Interviewer: The target is a DUF5648 domain-containing protein, with this sequence: MIRIRRSLVLAATLLMSAVTAAAAPSAHARGEHWHNLATWYHWGRQDNFSSVTADDDATARSSGYTWVRGKEAYILVQPTDTRVQKPLILFYNSARGDYMSTATREGIASALSAGYVRKNVQGYIWTYHAPGTVPLYQYWNARRQDNFAAASPEGIASARSAGYRRVRVEGYVTPGSAF

The starting minibinder is: DEVAKSIAEFRKVADAGDVSAMVAVFPYNLYLMEKLRKDGSPEARRKLRELEKIHRAYRKAFKYSQR

Modelled complex:
Amino acid sequence: MIRIRRSLVLAATLLMSAVTAAAAPSAHARGEHWHNLATWYHWGRQDNFSSVTADDDATARSSGYTWVRGKEAYILVQPTDTRVQKPLILFYNSARGDYMSTATREGIASALSAGYVRKNVQGYIWTYHAPGTVPLYQYWNARRQDNFAAASPEGIASARSAGYRRVRVEGYVTPGSAF
Amino acid sequence: DEVAKSIAEFRKVADAGDVSAMVAVFPYNLYLMEKLRKDGSPEARRKLRELEKIHRAYRKAFKYSQR
């Protein structure tokens, strides 16, 4: 039912392969099929940080972030079909103190034009609303200069109550309640 | 019916030990569980119990973080 041909992911793969293929650790080196996407917060920077990899967690901890929730979503460690699964990529802007996770052409272009530096591929998410998935929303707060990726009811409510504007759907993820 | 066919396919994937196929269909498995839970009829409850068994088999086959 969900078998998808490899040949249809060229545009998204081209952008991400040109930038990311050599930088991402192998998904099978960790042995996991799924990984939780967690949310951390830095009070001084007013920055929401989406972590997935062990390196992400180490960065959050060493940079003074506080753990907020461990099940924002679950995402693929390695794709099973690159026609319908795309990389989620971490970017950083030191002037803003902002970590940003994005998987869309528009999000990547926005990050690069605003001076973000690509850090790593965090995992893989669906390109379309596969049944049972939920959207990973990108939220923005101009005063905080914070990009905030949220997919859980709690994350969405937090973004809305803190005055963030929803700017796009990055892709589709497995809800944290699945695990 | 279509739900029963899907359950049979999910079971076939589990019996084959095809983790890649399990990953591919896992969102749809979750969708049907929620749909059947909302239905609540005796027939839907029976199908939900079968899906819950398959769901546990899939989770047992998956390696994942629980942070």

Designer: All structures and outcomes here are computed predictions, not laboratory measurements.

Interviewer: What does the binder mutation R67->S do?

Designer: R67 ends the binder's tail, hydrogen-bonding to target N36 and V52 and forming a salt bridge with D57. The mutant ranks about the same, so the start remains the working design. Serine holds no lasting contact, and binder K63 loses its bonds to target H33, suggesting these interactions are dispensable here.

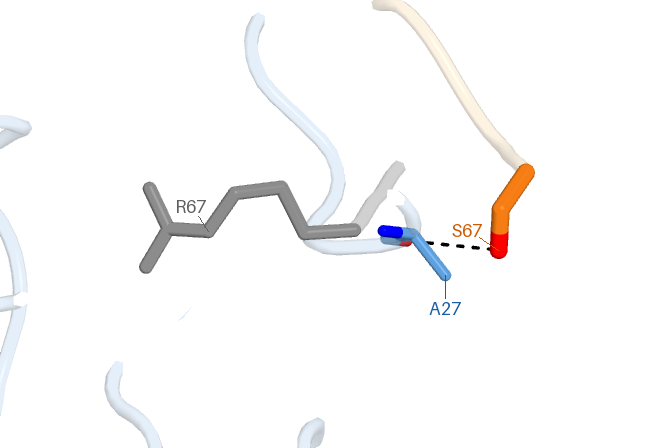
R67->S is shown near target A27, with the old side chain gray, the new one orange and target residues blue. In every panel, a dashed line is a polar contact in that particular model; the text goes by what most predictions agree on, which may be fewer bonds.

Interviewer: What about V23->P/A24->R in helix 2?

Designer: V23 rests against target L76 and T80, while A24 has no regular partner. Predicted binding is far weaker, and no reliable pose emerges. Proline may disrupt the helix, but its effect cannot be separated from arginine's.

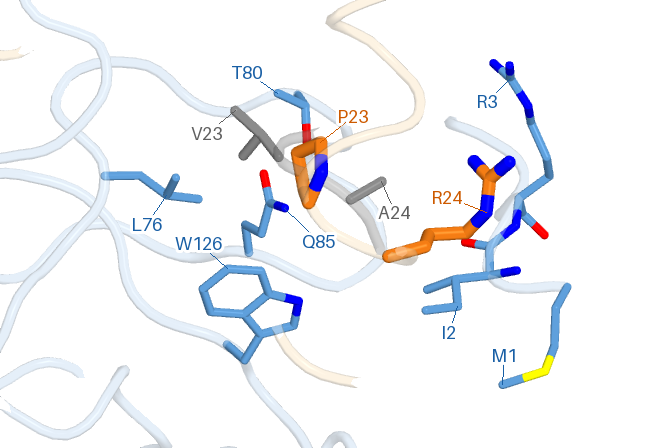
V23->P/A24->R is overlaid on the earlier pose, near target L76, T80 and W126.

Interviewer: And Y31->T, further along that helix?

Designer: Y31 lies against target P131. This mutant ranks lower. Its placement is uncertain, though a short, branched threonine plausibly cannot replace an aromatic face against proline.

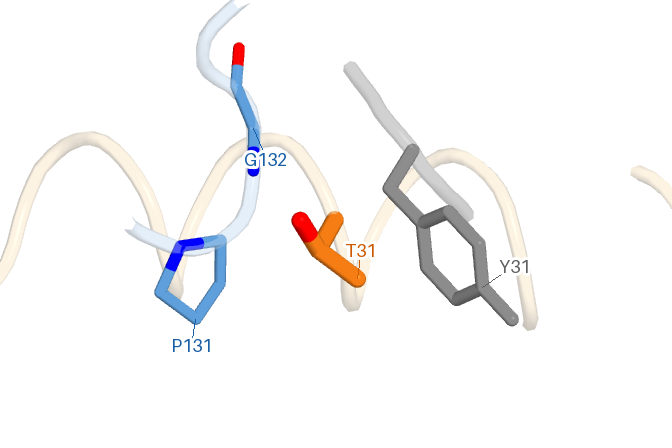
Y31->T appears with target P131 and G132.

Interviewer: How does R59->E fare?

Designer: R59, in helix 3, touches target F179 and hydrogen-bonds to its backbone. Predicted affinity is essentially unchanged, and arginine stays. Glutamate loses the bond but retains the packing, while binder F26 gains target T174. A positive charge seems unnecessary here.

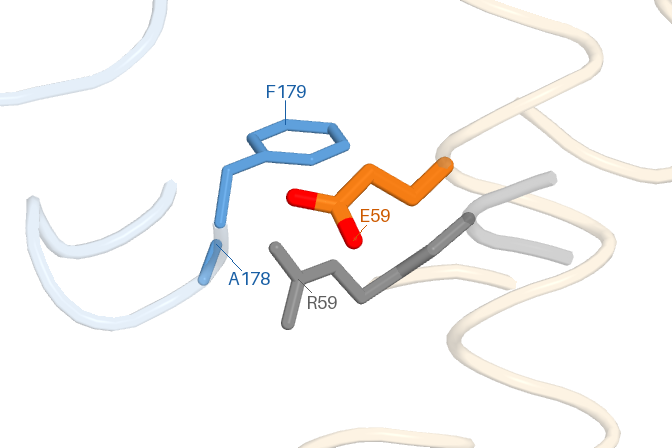
R59->E is drawn beside target A178 and F179.

Interviewer: What about R59->K?

Designer: It replaces the same arginine at target F179. The modelled interface improves, and this becomes the working design. Lysine keeps both the packing and the hydrogen bond, so the contacts don't explain the gain.

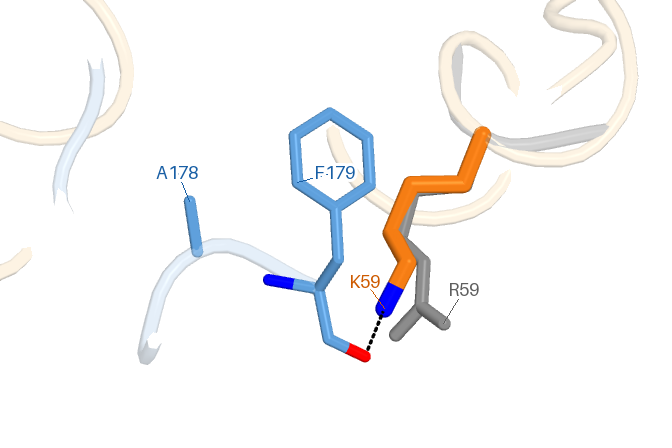
R59->K is drawn beside target A178 and F179.

Interviewer: What happens with Y28->E?

Designer: Y28, in helix 2, touches target L8 and P131, sharing a backbone hydrogen bond with the latter. Predicted affinity is lower. Glutamate preserves the P131 interactions but loses L8, and the binder shifts. A charged group probably suits that leucine less well than a ring does.

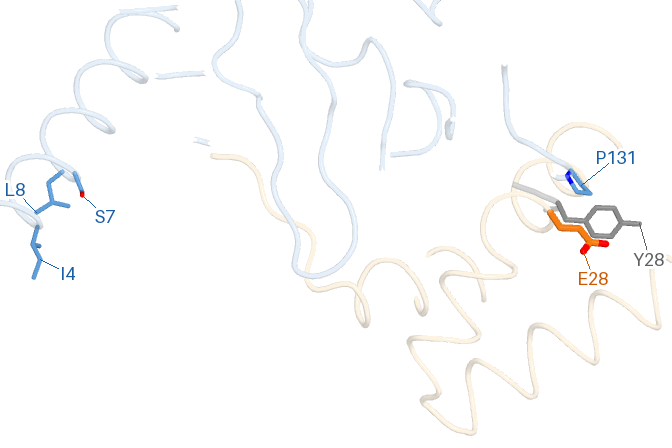
Y28->E is shown with target L8 and P131.

Interviewer: And V25->T/Y64->K?

Designer: V25 in helix 2 has no consistent contact, whereas Y64 in the tail nestles against target W34 and F179. The modelled interface deteriorates. Neither new residue engages steadily, the pose moves, and binder K63 lets go of target H33. Lost aromatic packing is a likely cause, though this pair alone cannot establish that.

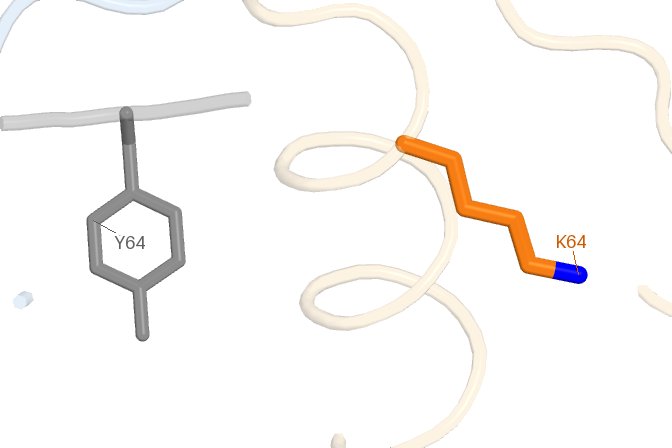
Y64->K is shown with no target residue near enough to draw.

Interviewer: What does K59->A/F62->L do?

Designer: K59 bonds to target F179, and the tail's F62 contacts target W34 and F179. Predicted binding is weaker. Alanine still touches F179 without the bond, leucine only grazes target H33 and W34, and binder S65 rearranges its hydrogen bonds. Since glutamate at 59 also lacks the bond at no evident cost, the missing ring is the likelier cause, but neither mutation is isolated.

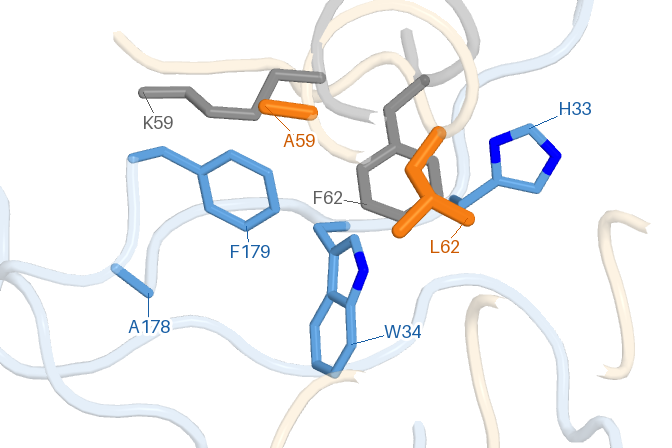
K59->A/F62->L appears with target H33, W34, A178 and F179.

Interviewer: How about V19->N/K63->Y?

Designer: Binder V19, in helix 2, touches target H33. K63, in the tail, runs along target G31, E32 and H33, pairing its backbone with H33 and W34. The mutant ranks far lower. Asparagine still reaches H33, but tyrosine merely brushes that stretch in a shifted pose, without the backbone bonds. Losing that pairing may be costly, as may making position 19 polar.

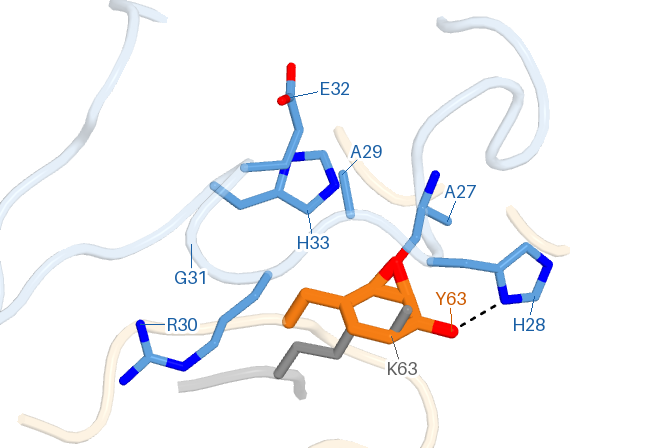
K63->Y is shown along target R30, G31, E32 and H33.

Interviewer: And E2->R/Y31->Q?

Designer: E2, in helix 1, lightly touches target R5, and Y31 sits on target P131. Predicted affinity is lower. Arginine finds no steady partner, while glutamine still meets P131. Together with the threonine result, this suggests a preference for a ring at 31, although the mutation at 2 could contribute.

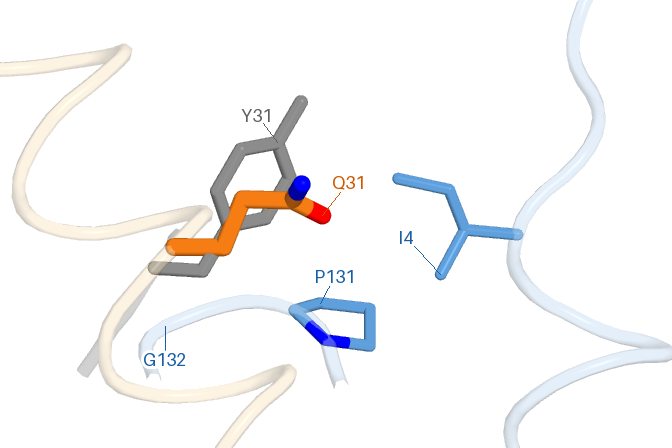
Y31->Q appears with target I4, P131 and G132.

Interviewer: What comes of K63->S?

Designer: K63 lies along target G31 through H33, its backbone bonded to H33 and W34. Predicted binding holds about level, and the working design keeps lysine. Despite a shift in pose, serine retains those bonds and touches target E32, suggesting the backbone matters more than the long side chain.

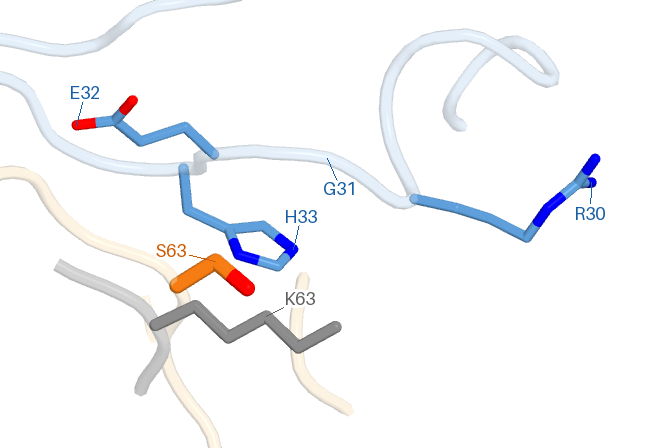
K63->S is shown along target R30, G31, E32 and H33.

Interviewer: What about Y64->K by itself?

Designer: This removes the tyrosine that meets target W34 and F179, and the mutant ranks lower. Lysine again makes no lasting contact, the pose moves, and binder K63 loses target H33. So this mutation is harmful even without V25->T, probably because the ring helps seat the tail.

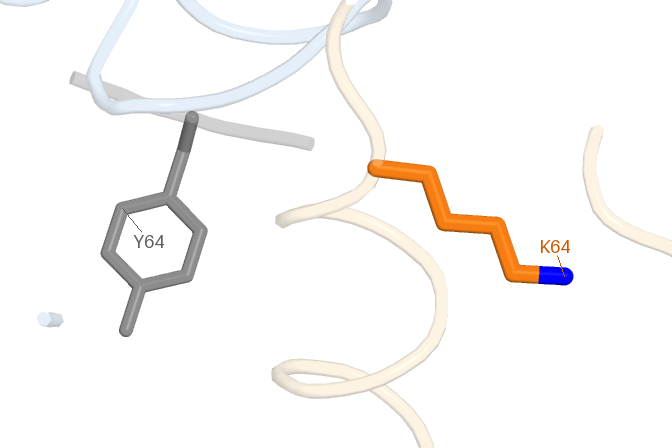
Y64->K appears with no target residue within drawing range.

Interviewer: How does S20->A/P27->I fare?

Designer: Both sit in helix 2, where S20 skims target T80 and P27 contacts target W126, G132 and T133. Predicted binding is far stronger, and both mutations enter the working design. Alanine settles against T80 and isoleucine against W126. As the binder shifts, its V23, L30 and H55 gain target W126, P175 and A178 respectively, while its Y28 loses the backbone bond to target P131. Replacing proline may regularize the helix, and nonpolar side chains may fit this surface better, but neither mutation can take sole credit.

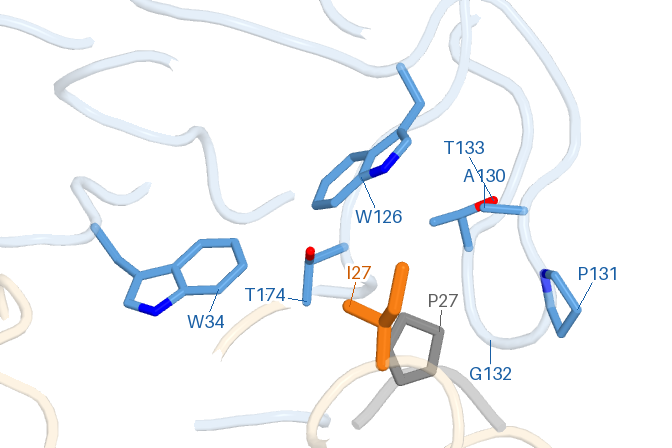
P27->I is drawn with target W126, G132 and T133 among its neighbors.

Interviewer: What does M22->E do?

Designer: M22, in helix 2, has no persistent target contact. The modelled interface deteriorates. Glutamate has none either, but the pose changes, and binder L30, H55 and F62 lose target P175, A178 and F179 respectively. Methionine may support the binder's own packing in a way a charged residue cannot.

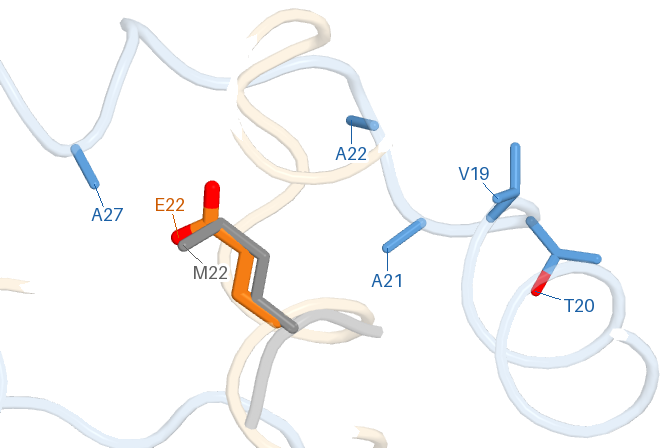
M22->E is shown near target V19, T20 and A27.

Interviewer: And E9->D?

Designer: E9, in helix 1, only grazes target M16. The ranking hardly moves, so glutamate stays. Aspartate has no steady partner, and in the shifted pose the tail loses a bond to target R30 and packing against D57. These contacts appear peripheral.

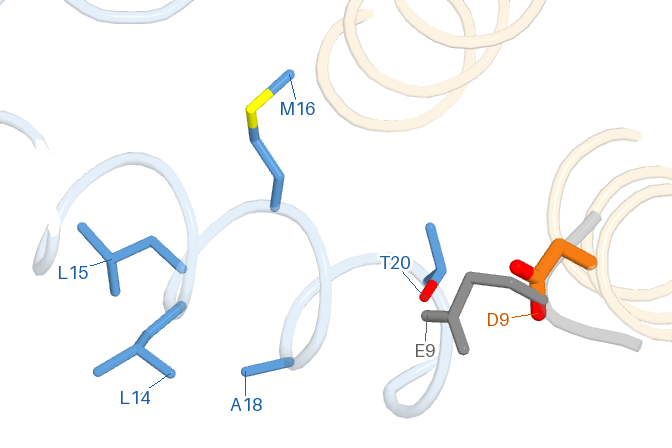
E9->D appears near target L15, M16 and T20.

Interviewer: What happens with A21->F?

Designer: Binder A21, in helix 2, makes only faint contact with target V19. Predicted affinity is higher, and the mutation joins the working design. The pose adjusts, with phenylalanine lying against target A12 and M16. Its ring probably covers a nonpolar helical patch that alanine cannot reach.

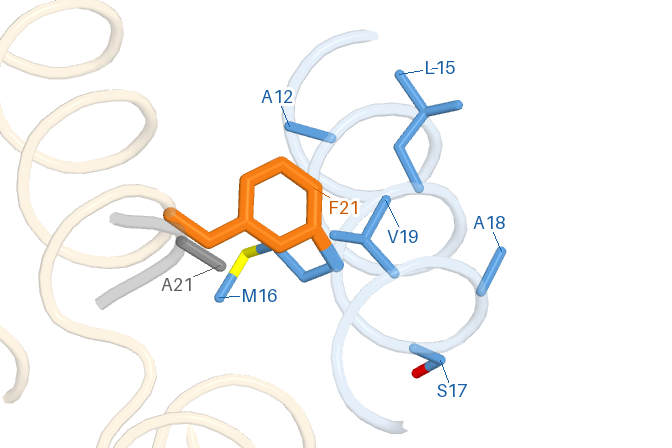
A21->F is shown with target A12, M16 and V19.

Interviewer: Which design ranks highest overall?

Designer: The one carrying S20->A/A21->F/P27->I/R59->K, which ranks far higher than the start and has a confidently predicted interface: DEVAKSIAEFRKVADAGDVAFMVAVFIYNLYLMEKLRKDGSPEARRKLRELEKIHRAYKKAFKYSQR

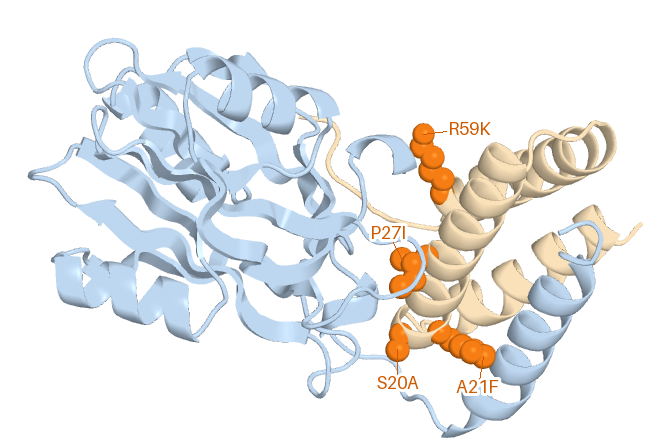
The whole final complex shows the target in pale blue and the binder in pale orange, with side chains that differ from the start as orange spheres.

Interviewer: What does this target want from a binder?

Designer: The predictions favor a largely nonpolar helix 2. Binder F21 covers target A12 and M16, while A20 and I27, supported only as a pair, meet target T80 and W126. Binder V23 and F26 both contact target W34, and tyrosines at 28 and 31 suit target L8 and P131.

In helix 3, lysine is the preferred residue among those tried at 59, beside target F179. The tail appears to need rings against target W34 and F179, clearly at 64 and probably at 62. Position 63 accepts lysine or serine, both preserving backbone pairing with target H33 and W34, while binder positions 9 and 67 tolerate the mutations tried.

The predictions argue against glutamate at binder positions 22 or 28, threonine at 31 and lysine at 64. More tentatively, since the evidence comes from paired mutations, they disfavor proline within helix 2, polar replacements at 19 and a bulky ring at 63.